The surface this binder covers is built from two helical stretches of the target, a short piece of strand and the loops around them. The helices present mostly hydrophobic side chains, while the loops are rich in glycine and serine. The target is a glycosyltransferase involved in cell wall biosynthesis, from Salinibacter ruber, and the design is a 63-residue minibinder with three helices.

Target sequence: MAKEARKSLLLSDARIEVIPNGLDPETFRLRDTEGISSAMEIPEDHRVILFLASSTRQRRKGFDLLDEALSELRAERTTLVSIGGESPEFHAPQPHVHLGSMKSDLLLSVFYSLADVFVIPSRQDNLPNTVLESMACGTPVVGFKTGGIPDMVRPGETGWLAEGEDVRELRNALESALEDDAERRRRGKRCRTVVENEYTLDVQAAGYEKLYGDLLRRQENY

Starting binder sequence: MTREEYEEKAEEYLAEVIRLYRSGGMTEKQFEKGYELLDALFKDPNEENAEKIFRFLERFRRR

Modelled complex:
Amino acid sequence: MAKEARKSLLLSDARIEVIPNGLDPETFRLRDTEGISSAMEIPEDHRVILFLASSTRQRRKGFDLLDEALSELRAERTTLVSIGGESPEFHAPQPHVHLGSMKSDLLLSVFYSLADVFVIPSRQDNLPNTVLESMACGTPVVGFKTGGIPDMVRPGETGWLAEGEDVRELRNALESALEDDAERRRRGKRCRTVVENEYTLDVQAAGYEKLYGDLLRRQENY
Amino acid sequence: MTREEYEEKAEEYLAEVIRLYRSGGMTEKQFEKGYELLDALFKDPNEENAEKIFRFLERFRRR
Repeated sequence: MAKEARKSLLLSDARIEVIPNGLDPETFRLRDTEGISSAMEIPEDHRVILFLASSTRQRRKGFDLLDEALSELRAERTTLVSIGGESPEFHAPQPHVHLGSMKSDLLLSVFYSLADVFVIPSRQDNLPNTVLESMACGTPVVGFKTGGIPDMVRPGETGWLAEGEDVRELRNALESALEDDAERRRRGKRCRTVVENEYTLDVQAAGYEKLYGDLLRRQENY
Repeated sequence: MTREEYEEKAEEYLAEVIRLYRSGGMTEKQFEKGYELLDALFKDPNEENAEKIFRFLERFRRR
């Protein structure tokens, strides 16, 4: 989004500043999920992929691309958990657990913590709060290089990115995240650190104070 | 009870709500009510909030 806005403004002297969304790191944090996995009947040796959308029928959110990627996924012992709306049509062979709409931030933090990987296969997304929320809970992100997702997810550091709508690259990213426990945990720990340093409400407030201070000083100089 | 003990109760109640929902023992509206009561308990772990979700869940245990 900032890149597109800058192209629009290259013919003017206007400045564009990006101030990241903030979140409460005490609401979104790693939580104990032991009893929750059992209640969902997820085998202990399964890795969990989480998909979250307000409606699974929104083509923009890309559940169909995820379904296709999972159909030939070579990583075994994987369960898909989906949250939001009605259960999506799922044709891939993995076990699938669907929970309906969930608007509670605290409860969502439990499911982000349960997941080994948060997948966001969106065709279009601006600055999705779900990416920050997953990162705050220590869960690395797999998604497409679309919209604002590349501004939040850092390949090799906090997650994996595939070219937009490229199902094969999405599948490869998911396989990489699911097959290497140590790397997945390392990127998950890095996710939490990045959020604490760059995406909290306190950091957001400081960014606005600096921006407004800079703008006010400019007005005073005129 | 301590705040931490109420947090543990909240996790136990969440697990129970999930089991009931997945077994078909709750409608979508009942599941939404359950998580609203759980959200209140997670935000403010205390006896009053724990009692609300406990009483809500009792309706399902009699079946």

Every structure here is modelled, and every statement about binding is a prediction drawn from the modelled interface rather than a measurement.

At the start, binder helix 1 lays L14 and I18 across target I36, A39, M40, L107 and F111, while its R22 forms a salt bridge with target E41. Binder helix 2 uses Y35, L38, D39, F42 and K43 to cover the target from S101 to L107. Each step makes one or more replacements in the parent sequence, meaning the best design so far.

## Step 1: E28→Q and F31→I

With E28→Q and F31→I, both in binder helix 2, computed binding goes up sharply. E28 has no stable target contact, whereas the uncharged Q28 brushes the loop residues G85, G100 and S101. At position 31, a light touch on target G100 becomes a light touch on L99. Binder Y21 and E32 also settle against target G100 and S101, respectively.

Removing a charge and a bulky ring may let the binder sit more closely against these loops, though the two effects cannot be separated. Both replacements enter the parent sequence.

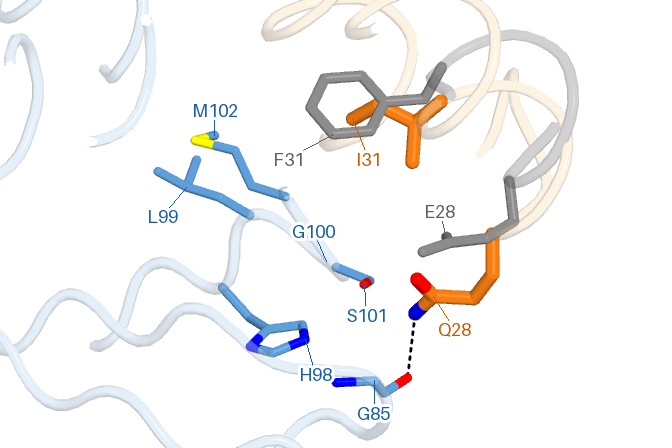
E28→Q and F31→I near target G85 and H98 to M102, with old side chains in gray, new ones in orange and target residues in blue. In every panel, a dashed line is a polar contact in that particular model; some don't hold up in repeat predictions, and the text doesn't count them.

## Step 2: Y35→L

Y35→L, in helix 2, sends computed binding far down. In the parent sequence, the tyrosine hydrogen-bonds to the backbone of target L99 and lies against S101, M102 and L107. Leucine cannot make that bond and only grazes the other residues. Binder Y21 and E32 also lose their new loop contacts. The site appears to need a large ring, a hydrogen-bonding group or both, and Y35 stays.

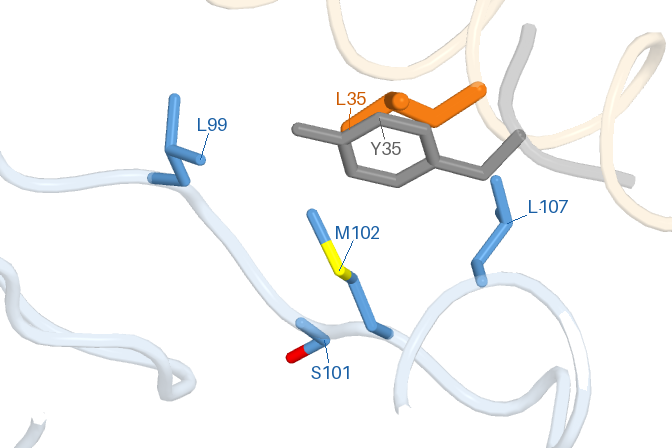
Y35→L beside target L99, S101, M102 and L107.

## Step 3: F42→I

Computed binding holds about level after F42→I, near the end of helix 2. Phenylalanine rests on target L106 and L107, while the shorter isoleucine reaches only L106. Elsewhere, binder I18 and Q28 gain contacts and E32 gains a hydrogen bond to the target S101 backbone, although Y21 leaves target G100. These shifts may roughly cancel, and the parent sequence keeps F42.

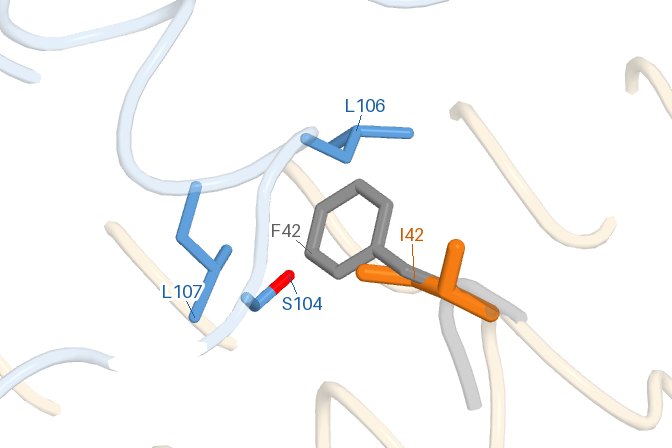
F42→I near target S104, L106 and L107, with the old binder superimposed on the new pose.

## Step 4: R22→F, Q28→Y and E32→G

When R22→F in helix 1 is combined with Q28→Y and E32→G in helix 2, computed binding goes down. F22 makes hydrophobic contact with target M40, V97 and L99, but gives up arginine's salt bridge to E41 and hydrogen bond to the M40 backbone. Y28 bonds to the target G85 backbone and meets G100. G32, having no side chain, loses target S101, and binder Y21 comes away from L99 and G100.

The lost contacts may outweigh the new ones, and glycine also tends to destabilize helices. No single replacement can be blamed, and none is kept.

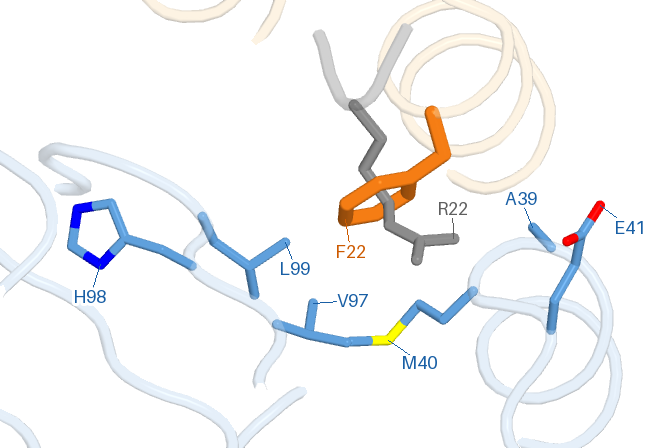
R22→F among target A39, M40, E41, V97, H98 and L99.

## Step 5: L38→M

L38→M in helix 2 leaves computed binding essentially unchanged. In the parent sequence, L38 only skims target L107, and the longer, flexible methionine meets it more fully. That closer contact seems to add too little to matter, so L38 remains.

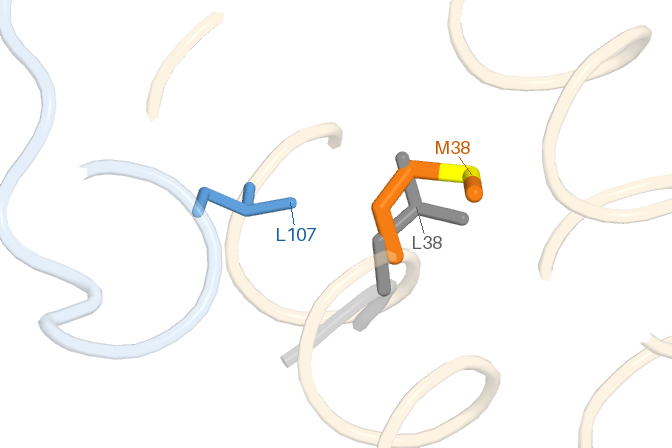
L38→M next to target L107.

## Step 6: K52→A

After K52→A, computed binding stays about where it was. This position lies in helix 3, where neither lysine nor alanine holds a target contact, so removing the charge plausibly costs the interface nothing. The replacement is not carried forward.

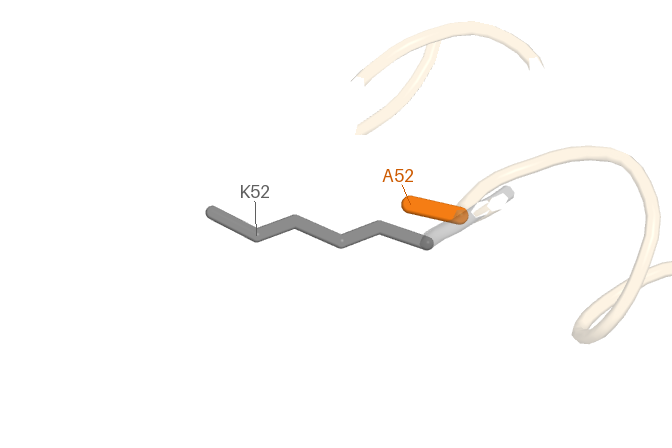
K52→A, with no target residue near enough to draw.

## Step 7: L14→F

Computed binding goes up with L14→F in helix 1. Leucine contacts target I36 and L107. Phenylalanine keeps both and extends to V110 and F111, probably filling more of the hydrophobic surface between the two target helices. Binder I18 also gains target A39 and binder L38 gains target L107, while Y21 loses G100. F14 joins the parent sequence.

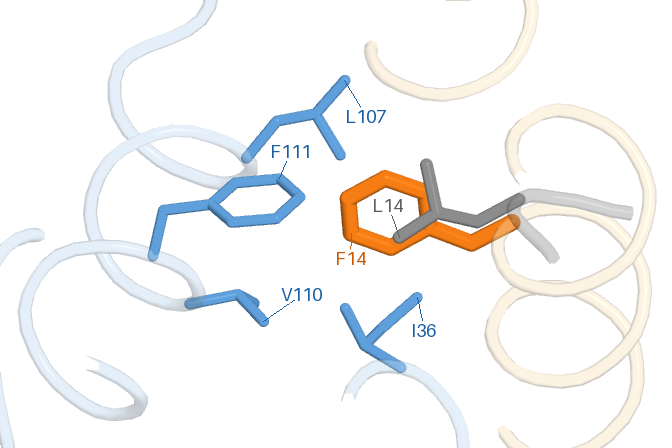
L14→F with target I36, L107, V110 and F111.

## Step 8: A15→I, R22→K and Y35→W

Together, A15→I and R22→K in helix 1 and Y35→W in helix 2 move computed binding up. Isoleucine presses against target G35, I36 and A39, which alanine hardly reaches. K22 lies along target M40 and E41, without arginine's backbone hydrogen bond or its contact with V97. W35 preserves the hydrogen bond to the target L99 backbone and the contacts with M102 and L107, and now leans on L99 in place of S101. Binder E32 gains target G100, while binder L38 loosens from L107.

Unlike the leucine of step 2, tryptophan offers both a broad ring and a hydrogen-bond donor, which may be why it suits this site. The gain belongs to the group, however, and all three replacements are carried forward.

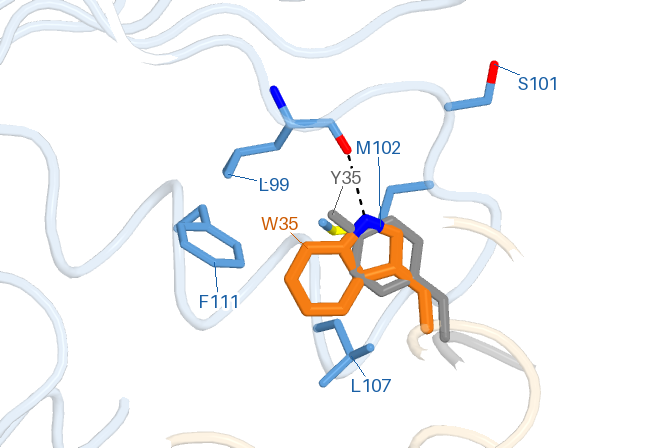
Y35→W with target L99, S101, M102, L107 and F111.

## Step 9: K9→A, I31→L and G34→A

The combination of K9→A, I31→L and G34→A makes no appreciable difference to computed binding. Position 9 in helix 1 and position 34 in helix 2 have no lasting target contact before or after. L31 meets target L99 more firmly than isoleucine does, and binder W35 reaches target F111, but binder Y21 loses L99. This looks like an even trade, and the parent sequence is retained.

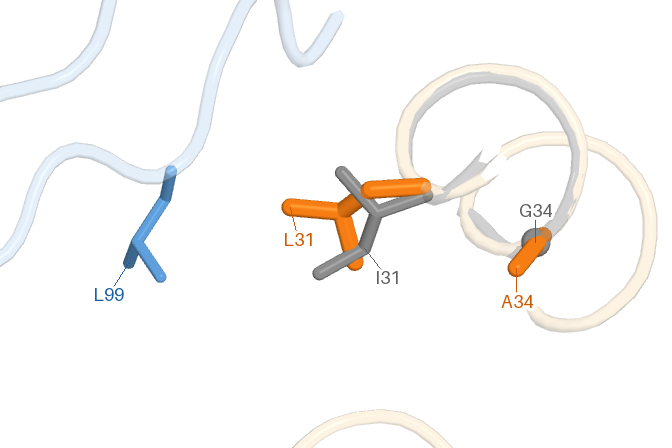
I31→L and G34→A, shown with target L99.

## Step 10: G34→A

With G34→A alone, computed binding goes down. Neither residue at this helix 2 position engages the target. The losses appear elsewhere: binder I15 leaves target A39, and binder Q28 loses the hydrogen bond it makes to the target G85 backbone in the parent sequence. The added methyl group might shift the binder, but the contacts do not explain why the same replacement is tolerated in step 9. G34 is kept.

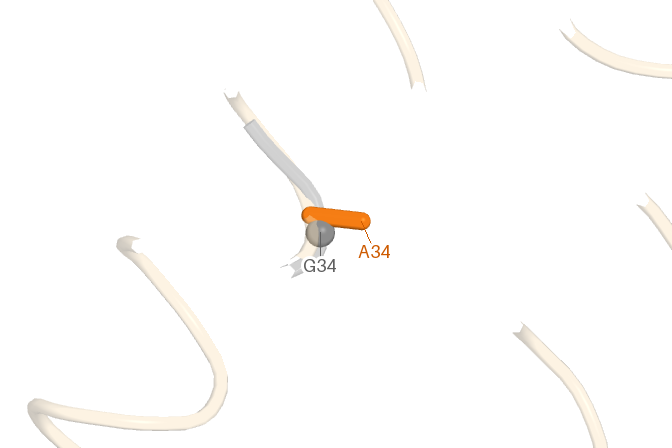
G34→A, with no target residue within drawing range.

## Step 11: L57→V and R62→N

Computed binding is much the same with L57→V in helix 3 and R62→N in the binder's tail. Neither position has a steady partner on the target in either form. At a distance, binder Q28 gains a hydrogen bond to target H98 and binder I15 loses target A39, changes that may offset each other. Neither replacement is adopted.

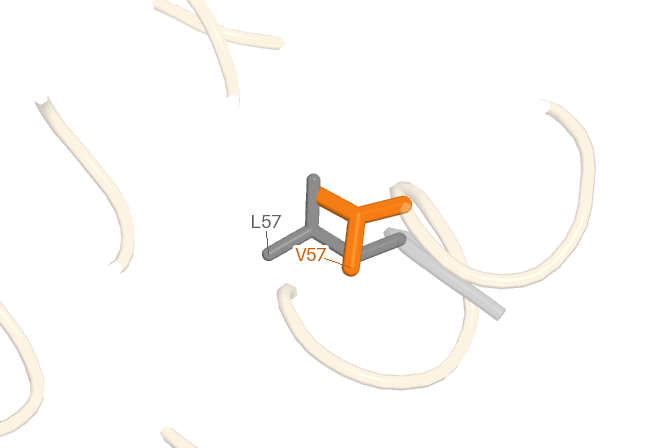
L57→V, with no target residue close enough to appear.

## Step 12: G34→A, K52→A and L57→V

Combining G34→A in helix 2 with K52→A and L57→V in helix 3 keeps computed binding about level. All three positions lack stable target contacts, and the interface shows no change. The drop in step 10 therefore seems to depend on the surrounding sequence, for reasons the contacts do not reveal. The parent sequence stands.

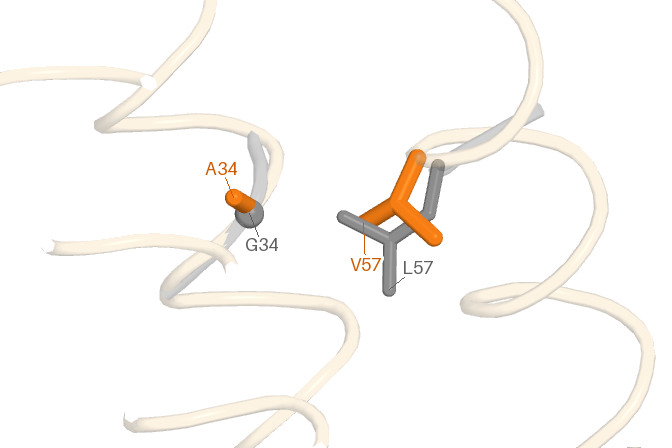
G34→A and L57→V, with no target residue near enough to show.

## Step 13: F14→M, Q28→F and E32→T

F14→M in helix 1, with Q28→F and E32→T in helix 2, brings computed binding down. Methionine keeps target I36 but loses L107, V110 and F111. F28 lies against target S87 and H98, giving up glutamine's contact with G100 and hydrogen bond to G85. T32 still bonds to the target S101 backbone but lacks glutamate's close fit against G100 and S101.

Reduced hydrophobic coverage at position 14 would agree with step 7, although the loop changes could matter as much. All three replacements are dropped.

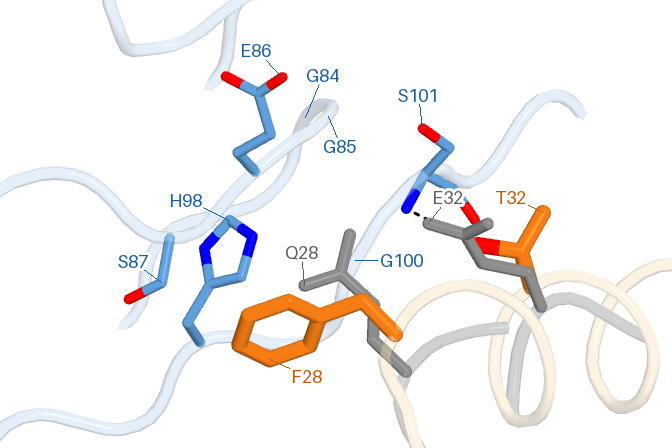
Q28→F and E32→T near target G84 to S87, H98, G100 and S101.

## Step 14: K22→R

Restoring the starting residue with K22→R has little effect on computed binding. Lysine rests against target M40 and E41. From the same helix 1 position, arginine makes a salt bridge with E41, bonds to the M40 backbone and touches V97. These extra interactions bring no clear advantage, perhaps because exposed polar contacts compete with water. This also suggests that the gain in step 8 comes from I15, W35 or both. K22 stays.

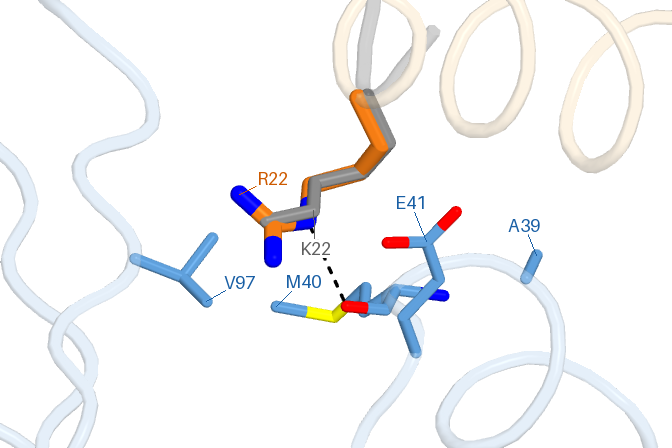
K22→R beside target A39, M40, E41 and V97.

## Step 15: Y21→W, Q28→M and F42→H

With Y21→W in helix 1 and Q28→M and F42→H in helix 2, computed binding goes down. W21 spreads over target V97, H98 and L99 but loses tyrosine's hydrogen bond to the H98 backbone. M28 contacts target H98 and G100 without bonding to G85. H42 retains target L106 but not L107, and binder I15 slips off target A39.

Because losing the L107 contact is tolerated in step 3, the missing backbone hydrogen bonds are a plausible cause, though placing polar histidine beside leucines may also contribute. The parent sequence is unchanged.

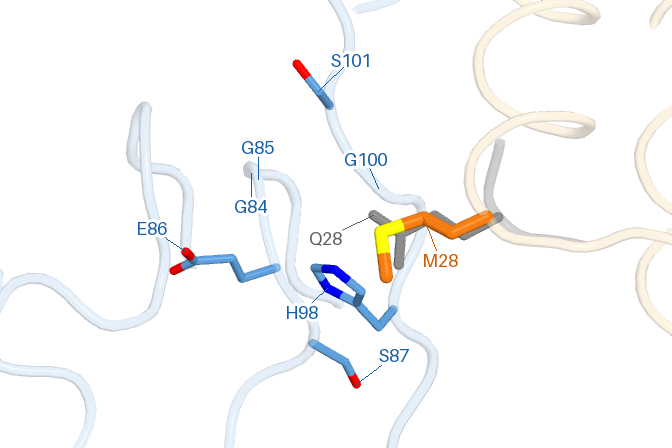
Q28→M near target G84 to S87, H98, G100 and S101.

## The resulting design

The best design overall is the one from step 8, whose computed binding is far above that of the start and whose interface is predicted with confidence. It carries L14→F, A15→I, R22→K, E28→Q, F31→I and Y35→W.

Final binder sequence: MTREEYEEKAEEYFIEVIRLYKSGGMTQKQIEKGWELLDALFKDPNEENAEKIFRFLERFRRR

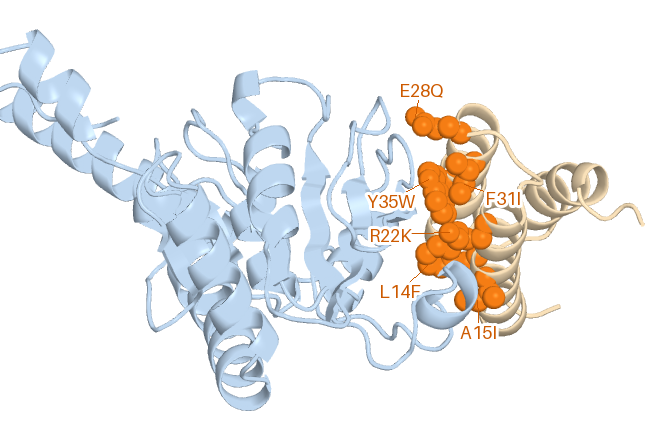
The whole final complex, with the target in pale blue, the binder in pale orange and side chains that differ from the start as orange spheres.

Over the target's helices, the predictions favor substantial hydrophobic side chains. Binder position 14 is best served by phenylalanine, which spans target I36, L107, V110 and F111, with I15 and I18 covering the area around target A39. Position 35 favors a large aromatic residue that can hydrogen-bond to the target L99 backbone, such as tryptophan or tyrosine.

Along the strand and loops, the favored design uses hydrogen-bonding side chains. Binder Y21, Q28 and E32 reach the backbones of target H98, G85 and S101, respectively, and binder D39 bonds to target S104, though none of these is tested alone. Position 22 accepts lysine or arginine beside target E41, and position 42 accepts phenylalanine or isoleucine over target L106.

The predictions argue most strongly against shrinking position 35 to leucine. They also disfavor the combinations that trade polar contacts along the strand and loops for hydrophobic bulk. Replacements away from the interface offer no predicted gain, and alanine at position 34 can carry a cost.